The target was a calcium-binding domain from Hexamita inflata: MPKYSIEQFENMFKEADVNKDHKISLPEIISYLLSKSMKVNEDRTKKYFAMFDKDQSQYLDIKEWVRLMEVLYGDE

The starting antibody Fv, numbered sequentially along each chain, was: VH: QVQLQESGPGLVKPSQTLSLTCSFSGFSLSTETVAVGWIRQPSGKGLEWLAHIYYDDRANYNPSLKSRLTISKDTSKNQVSLKITSVTAADTAVYFCARLATPLKIFDSWGQGTLVTVSS VL: DIQMTQSTSSLSASVGDRVTITCRASQSSGFRVNWYQQKPGKAVKLLIYWADFLSSGVPSRFSGSGSGTDYTLTISSLQQEDFATYFCQQRQNGVRTFGQGTKLEIK

The predicted pose of the binder on its target:
């Protein structure tokens, strides 16, 4: 069963985007996930961050974030 | 190099149990967090997912067929098996096994398929 | 369960054409859509995953797009080896559903 909805992942992005620039870096993602007491595999997170960062900007927008979160915490 | 190969009986009579085995190489369920699954294709028709089983024995089944399906693994032999009970002509199909890679949850390697015909 | 509908069962095209194959989910699938290529006598090949990511070794003329309920596979300049049947596939709650397939034929 899914633990999170797409809308919940979107709300998490808005919460994690503290400076409201509509993008989030890998360090910000890891810090946010740890602050929520979520289980974090840093190597896996880094790998899929790089994959979903299609323009190699070192940031994810909300759509890329949702894909990352679905990979890491989404349903089967 | 990942490879999967299906084996089955070729011909099965109606009401009997169909047993299929997927033998694979190039990965192991003992060392990798993947699953192996079964997909079938009746002649001239589309693909239908049946079931998959993960390295840790978790399994998912197609809800419309769940009462007739059993998937199991033998990790030491690199094999995954599927049984389908009470077969009818509707179960005539080419049966594929495939690796379900995680965490992307994609069928990234497929076998060539084996034809099973249900006929008197 | 989510159903995947490929409204076009067969499509005729010529080498060099731009081809678009569509797939509709009965409800939003959250980018959990893949595309597969099937040729007679060959193993099924993963082309596109997570709506728009190219699988390793797939030529760049293939692309995917879509969100919500509507997804497309595009071949920007059709090659002789691209004549095949294409299936979309989604997952939700552990369940996988394929579209009916679209057969791409030589015109």
């Amino acid at each position: 069963m899914p633990k999170y909805s797409i809308e919940q992942f979107e709300n998490m992005f808005k919460e994690a985007d503290v400076n409201k620039d509509h993008k989030i870096s890998l360090p910000e993602i890891i810090s946010y996930l740890l602050s929520k007491s979520m289980k974090v595999n840093e190597d896996r997170t880094k790998k899929y961050f790089a994959m979903f960062d299609k323009d190699q900007s070192q940031y994810l927008d909300i759509k890329e974030w949702v894909r990352l979160m679905e990979v890491l915490y989404g349903d089967e | 190099q990942v490879q999967l190969q299906e084996s089955g009986p070729g011909l099965v009579k109606p009401s009997q149990t169909l047993s299929l085995t997927c033998s694979f190489s190039g990965f192991s369920l003992s060392t990798e967090t993947v699953a192996v699954g079964w997909i079938r294709q009746p002649s001239g028709k589309g693909l239908e997912w049946l079931a998959h089983i993960y390295y840790d024995d978790r399994a998912n089944y197609n809800p419309s067929l769940k009462s007739r399906l059993t998937i199991s693994k033998d990790t030491s032999k690199n094999q995954v098996s599927l049984k389908i009970t009470s077969v009818t002509a509707a179960d005539t199909a080419v049966y594929f096994c495939a690796r379900l890679a995680t965490p992307l949850k994609i069928f990234d390697s497929w076998g060539q398929g084996t034809l099973v015909t249900v006929s008197s | 369960d989510i159903q995947m509908t490929q409204s076009t069962s067969s499509l005729s095209a010529s080498v060099g054409d731009r081809v678009t194959i569509t797939c509709r989910a009965s409800q939003s699938s959250g980018f959990r859509v893949n595309w597969y290529q099937q040729k007679p006598g060959k193993a099924v090949k993963l082309l596109i995953y997570w709506a728009d990511f190219l699988s390793s070794g797939v030529p760049s003329r293939f692309s995917g797009s879509g969100s919500g309920t509507d997804y497309t596979l595009t071949i920007s300049s059709l090659q002789q080896e691209d004549f095949a049947t294409y299936f979309c596939q989604q997952r939700q709650n552990g369940v996988r559903t394929f579209g009916q397939g679209t057969k791409l034929e030589i015109k």

All structures and binding outcomes here came from a model's predictions for each variant, and none was measured.

The first mutant combined H:Asn60Asp, L:Asp52Ile and L:Arg91Tyr (H: and L: mark the heavy and light chains, and target residues have no prefix). In the starting design, the initial reference, H:Asn60 hydrogen-bonded to Glu76, L:Asp52 formed salt bridges with Lys54 and Arg67, and L:Arg91 bonded to the Asp75 backbone while resting on Glu76. This variant behaved as a severely compromised binder in the prediction. The model could not place it reliably, so lost polar pairings were only a plausible cause, and no single change could be blamed.

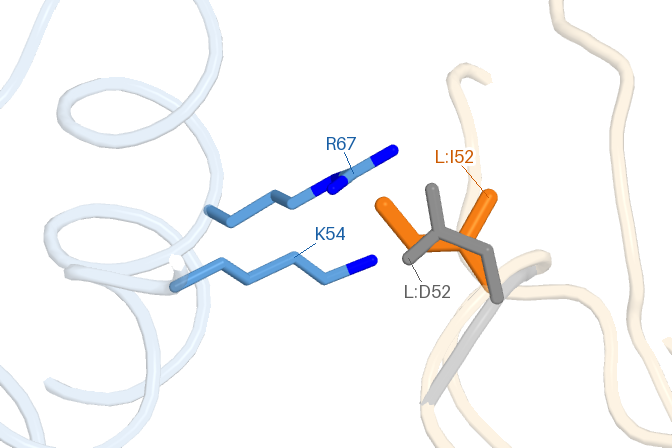
L:Asp52Ile is overlaid on the reference pose near Lys54 and Arg67, with the old side chain gray, the new one orange and target residues blue. These views use one predicted model apiece and draw its polar contacts as dashes; the text follows the consensus of the predictions, so the two can differ.

L:Trp50Tyr changed a CDR-L2 ring that lay against Glu70 and Val71. As a variant of the reference, it was predicted to be about equally effective. The tyrosine kept both contacts and also reached Phe52 and Arg67, suggesting that either aromatic suited this helical surface.

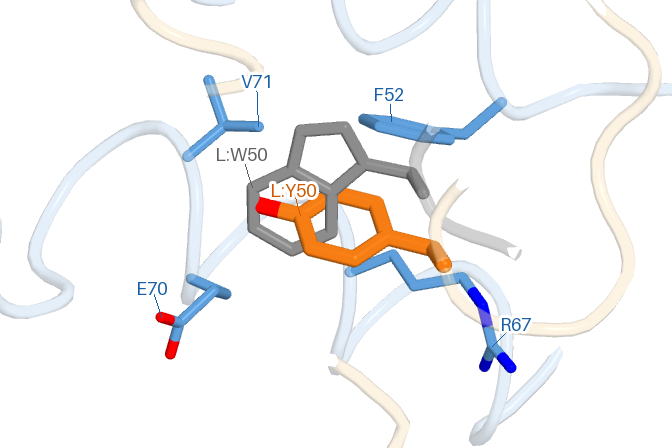
L:Trp50Tyr is shown with Phe52, Arg67, Glu70 and Val71.

L:Gly30Arg added a side chain where CDR-L1 only grazed Ile6. Relative to the reference, it hardly altered the modelled association. The arginine bonded to the Tyr4 backbone, touched Ser5 and Ile6, and paired with Glu70. However, L:Arg32 lost its salt bridges to Glu70 and Asp75, so gains and losses probably cancelled.

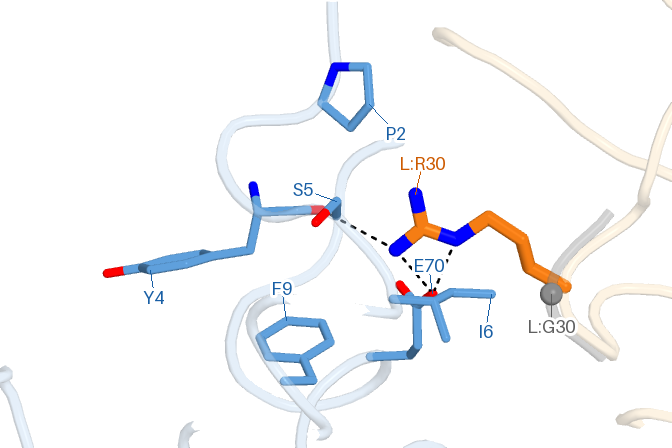
L:Gly30Arg is shown with Tyr4, Ser5, Ile6 and Glu70.

L:Asn93Glu replaced a CDR-L3 residue that touched Pro2 and bonded through its backbone to Asp75. The predicted outcome for target engagement was essentially no change. A salt bridge to Lys3 replaced those contacts, apparently an even trade.

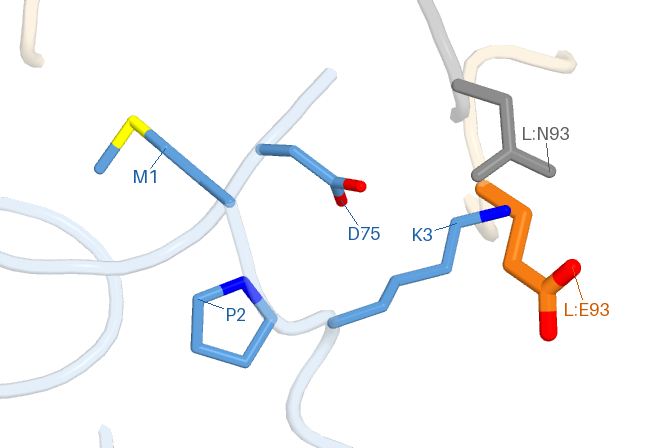
L:Asn93Glu is shown with Met1, Pro2, Lys3 and Asp75.

L:Phe31Glu put an acid where a CDR-L1 ring had leaned on Arg67. In the model, this mutant behaved much like the reference. The glutamate settled against Lys63 without forming a salt bridge, which may be why its charge added little.

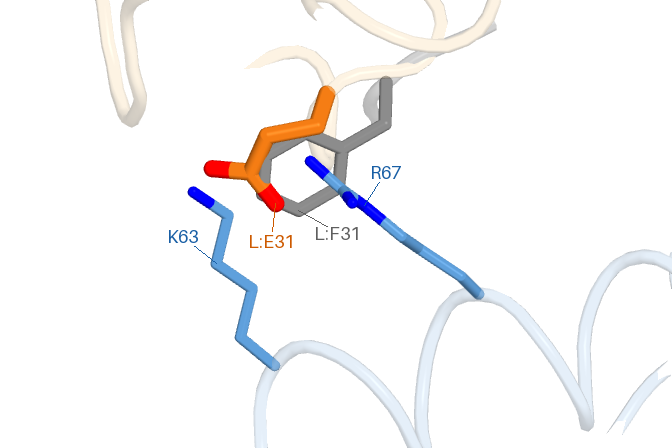
L:Phe31Glu is shown with Lys63 and Arg67.

L:Tyr49Arg changed a framework residue in contact with Met51. It was predicted to be a weaker binder than the reference. No dependable pose emerged, though a charged group might be a poor neighbour for a nonpolar methionine.

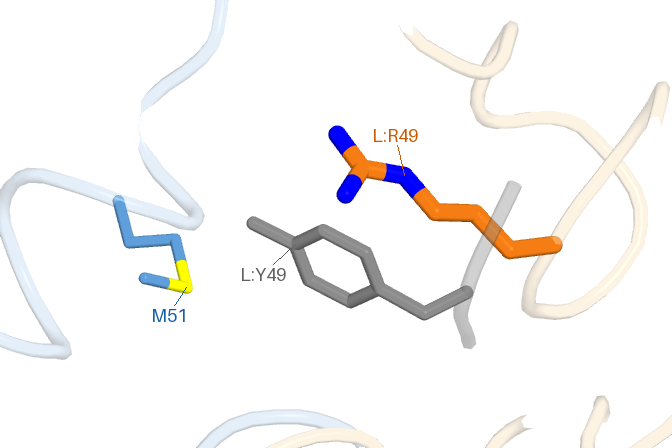
L:Tyr49Arg is shown with Met51.

L:Tyr49Phe removed only the hydroxyl from that same tyrosine beside Met51. It left the computed association about where it was. The phenylalanine made no consistent target contact, suggesting that the Met51 contact was dispensable and that arginine had brought a problem of its own.

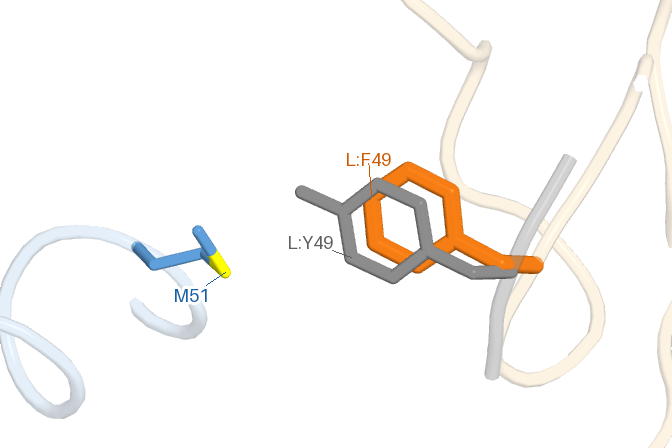
L:Tyr49Phe is shown with Met51.

H:Thr102Trp enlarged a CDR-H3 residue that just brushed Tyr48. The effect on predicted engagement was negligible. The tryptophan lay against Glu76, as did H:Tyr54, and the contacts did not explain why this brought no benefit.

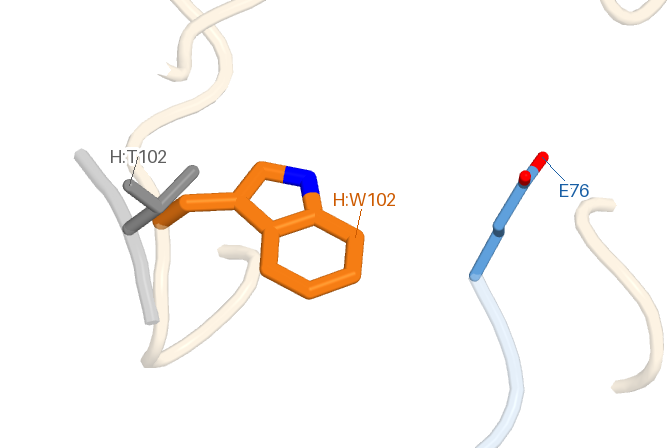
H:Thr102Trp is shown with Glu76.

L:Gln92Phe changed a CDR-L3 residue in marginal contact with Asp75. The variant was modelled as roughly equivalent to the reference. The ring also only skimmed Asp75, so the position was probably peripheral.

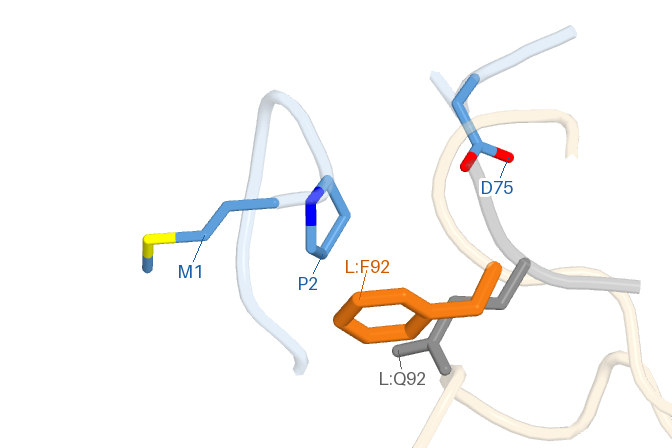
L:Gln92Phe is shown with Met1, Pro2 and Asp75.

The next mutant carried H:Thr31Asn, L:Phe31Asp and L:Phe53Leu. H:Thr31 had no regular target partner, L:Phe31 touched Arg67, and L:Phe53 covered Met51, Phe52, Lys54 and Arg67. It was predicted to bind about as well as the reference. H:Asn31 stayed uninvolved, L:Asp31 formed salt bridges with Lys63 and Arg67, and L:Leu53 retained Phe52 and Lys54. New hydrogen bonds to Glu76 came with lost ones to Asp75, so the effects may have offset each other.

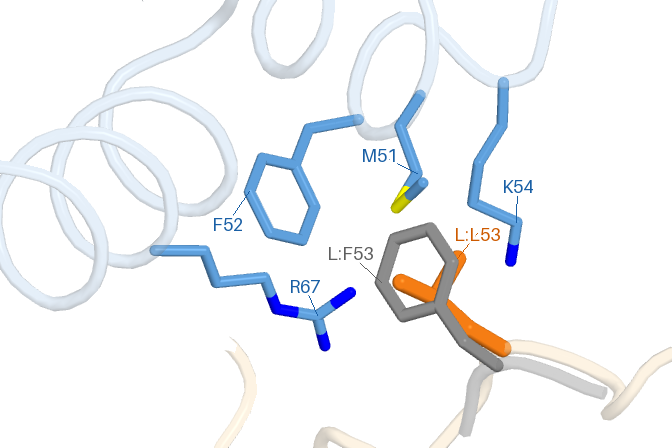
L:Phe53Leu is shown with Met51, Phe52, Lys54 and Arg67.

H:Leu104Arg, L:Asn93His and L:Arg96Ile came together. H:Leu104 had sat on Tyr48 and Met51, L:Asn93 had contacted Pro2 and Asp75, and L:Arg96 had bonded to the Glu76 backbone. The combination weakened the predicted association, and its pose was uncertain. Putting charge on a hydrophobic patch or removing it near the acidic tail could each have hurt, but neither was tested alone.

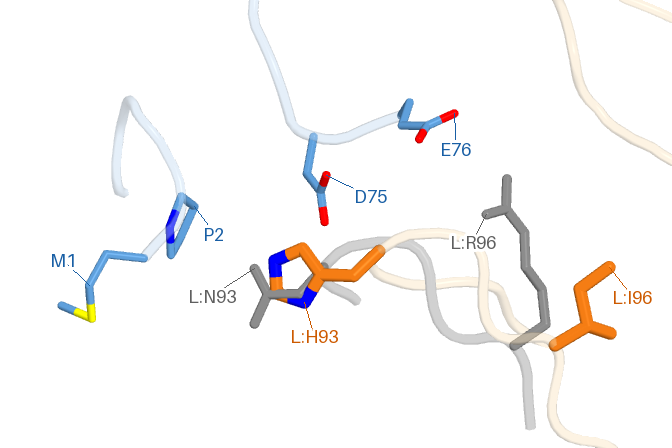
L:Asn93His and L:Arg96Ile are shown with Met1, Pro2, Asp75 and Glu76.

H:Thr102Val swapped a hydroxyl for a methyl on the residue that grazed Tyr48. The computed outcome was no real change in engagement. The valine found no lasting contact, and together with the tryptophan result this pointed to a tolerant position.

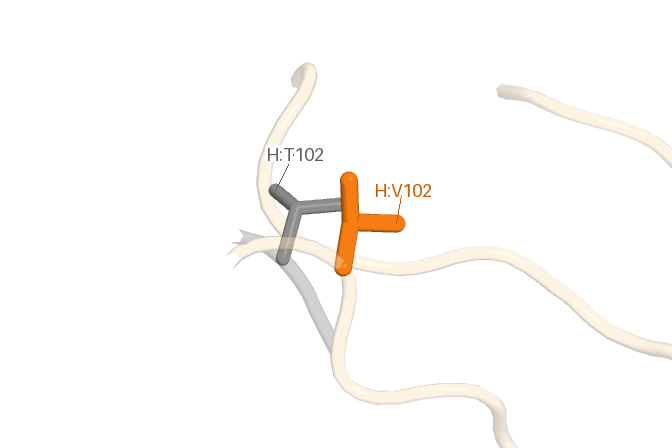
H:Thr102Val is shown with no target residue near enough to draw.

L:Phe53Asn put a small amide in place of the CDR-L2 ring covering Met51, Phe52, Lys54 and Arg67. This variant behaved as an improved binder in the prediction and became the reference. The asparagine only lightly touched Lys54 and Arg67. Elsewhere, L:Phe31 gained Ile6 and Glu70, and H:Lys105 bonded to the Asp75 backbone, while some packing on Arg44, Tyr48 and Met51 disappeared. A polar residue may have suited the two basic neighbours better, or allowed the Fv to settle differently.

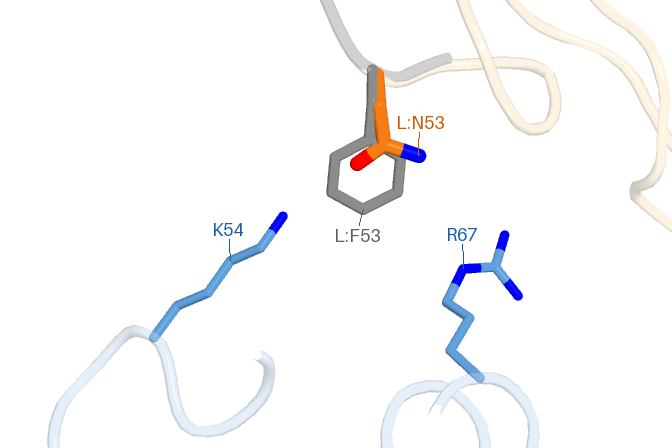
L:Phe53Asn is shown with Lys54 and Arg67, with the earlier binder overlaid on the new pose.

On that background came H:Asn60Tyr, L:Arg32Lys and L:Gln92Leu. H:Asn60 had hydrogen-bonded to Glu76, L:Arg32 had touched Ile6 and paired with Glu70, and L:Gln92 had scarcely reached Asp75. The mutant was predicted to be a stronger binder, and all three changes entered the reference. H:Tyr60 rested against Glu76, L:Lys32 kept the Glu70 salt bridge, and L:Leu92 had no stable contact. Glu76 lost its salt bridge with H:Arg58 but gained hydrogen bonds from H:His52 and H:Tyr54, while H:Leu104 recovered Tyr48. A better fit of CDR-H2 around Glu76 was a possible reason, though the credit belonged to the set.

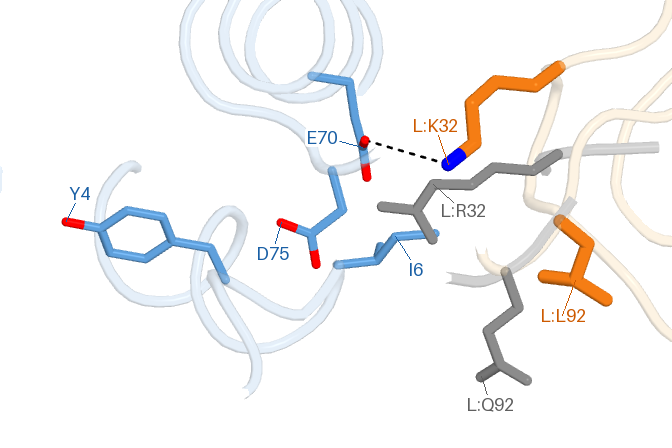
L:Arg32Lys and L:Gln92Leu are shown with Tyr4, Ile6, Glu70 and Asp75.

H:Ala59Thr, H:Tyr60Asn and H:Thr102Val followed. Of the old residues, only H:Tyr60 consistently touched the target, at Glu76. Relative to the reference, these changes weakened the modelled association. The restored asparagine still touched Glu76 and the other two remained uninvolved, so the contacts offered little explanation. Since H:Thr102Val had been neutral earlier, losing the ring was a reasonable suspect, but H:Ala59Thr could not be excluded.

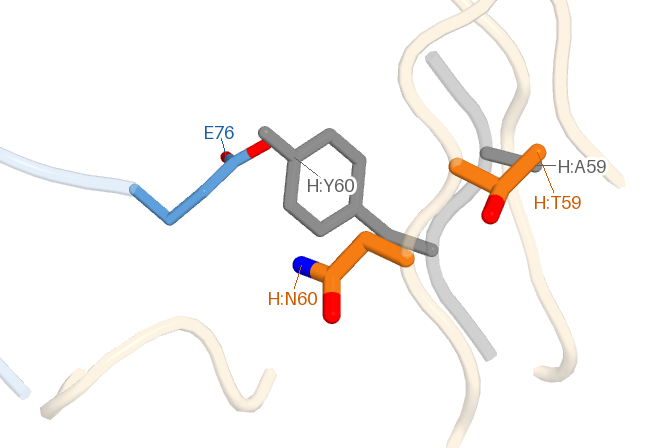
H:Tyr60Asn and H:Ala59Thr are shown with Glu76.

H:Tyr60Asn, L:Lys32Arg and L:Asn53Phe restored three starting residues. In the reference, H:Tyr60 lay on Glu76, L:Lys32 paired with Glu70, and L:Asn53 by now hydrogen-bonded to Lys54. The outcome for predicted engagement was a large loss. H:Asn60 hardly reached Glu76, L:Arg32 contacted Ile6 and paired with Glu70, and L:Phe53 covered Phe52, Lys54 and Arg67. Glu76 lost its hydrogen bond from H:His52 and its salt bridge with L:Arg96, so a looser hold on the tail probably contributed.

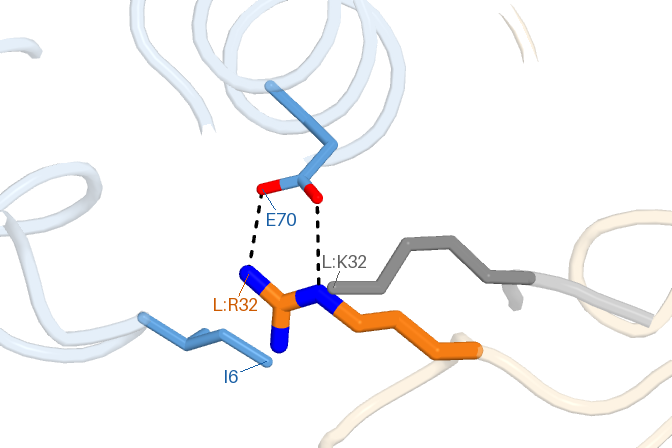
L:Lys32Arg is shown with Ile6 and Glu70.

Another mutant combined H:Leu100Phe, H:Thr102Val and L:Arg91Asp. H:Leu100 had brushed Glu76, H:Thr102 had no persistent partner, and L:Arg91 had bonded to the backbones of Asp75 and Glu76. It behaved as a badly compromised binder in the model. None of the new residues held a target contact, and Glu76 lost contacts with H:His52 and H:Tyr54. Charge reversal beside the acidic tail seemed the likeliest cause, although it was not isolated.

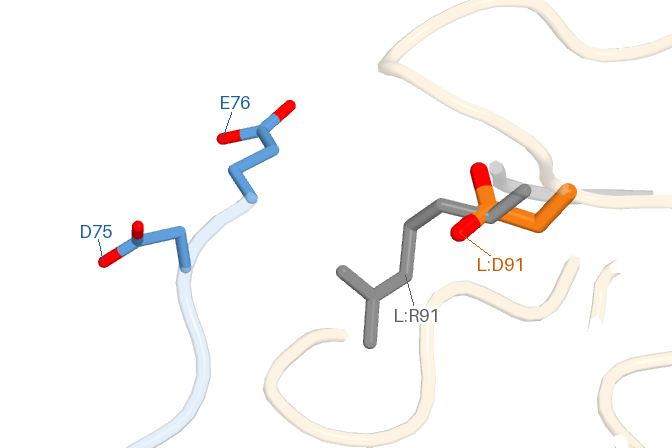
L:Arg91Asp is shown with Asp75 and Glu76.

H:Pro103Tyr changed a CDR-H3 residue resting on Tyr48 and Val71. It was predicted to be a stronger binder than the reference and was kept. The tyrosine preserved both contacts while adding packing and a hydrogen bond with Arg44, and L:Arg91 gained a salt bridge to Glu70. A ring with a polar tip probably suited this hydrophobic patch and its charged rim.

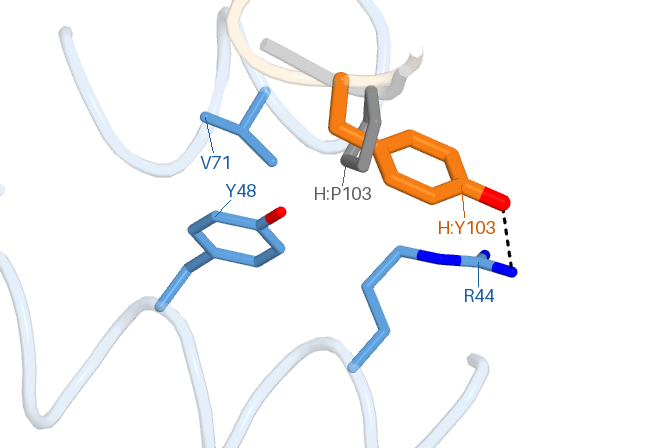
H:Pro103Tyr is shown with Arg44, Tyr48 and Val71.

The best design overall carried H:Asn60Tyr, H:Pro103Tyr, L:Arg32Lys, L:Phe53Asn and L:Gln92Leu. It had a confidently modelled interface and far better predicted binding than the start. Its sequence was: VH: QVQLQESGPGLVKPSQTLSLTCSFSGFSLSTETVAVGWIRQPSGKGLEWLAHIYYDDRAYYNPSLKSRLTISKDTSKNQVSLKITSVTAADTAVYFCARLATYLKIFDSWGQGTLVTVSS VL: DIQMTQSTSSLSASVGDRVTITCRASQSSGFKVNWYQQKPGKAVKLLIYWADNLSSGVPSRFSGSGSGTDYTLTISSLQQEDFATYFCQQRLNGVRTFGQGTKLEIK

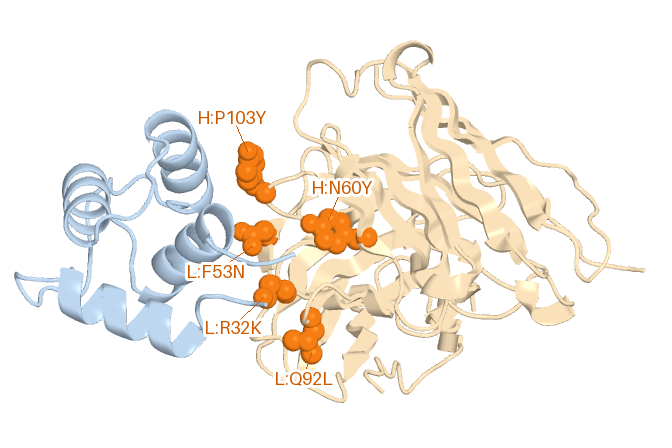
The final complex is shown with the target pale blue, the binder pale orange and side chains differing from the start as orange spheres.

Taken together, the predictions favored surrounding the target's acidic tail, especially Glu76, with hydrogen-bond donors, rings and positive charge, supplied by H:His52, H:Tyr54, H:Tyr60, H:Lys105, L:Arg91 and L:Arg96. On the helices they favored tyrosine at H:103, alongside hydrophobic packing from H:Leu104 and an aromatic at L:50. L:Phe31 also packed there but was replaceable. Complementary charges completed the interface, with L:Lys32 facing Glu70 and L:Asp52 facing Lys54, Lys63 and Arg67, next to a small polar residue at L:53.

The predictions argued against arginine at L:49 and phenylalanine at L:53. With less certainty, because the changes came in groups, they also disfavored putting charge at H:104, giving up H:Tyr60, or removing the charges of L:Asp52, L:Arg91 and L:Arg96. Extra bulk at H:102 or L:92 and new salt bridges from L:30 or L:93 brought no predicted gain on their own.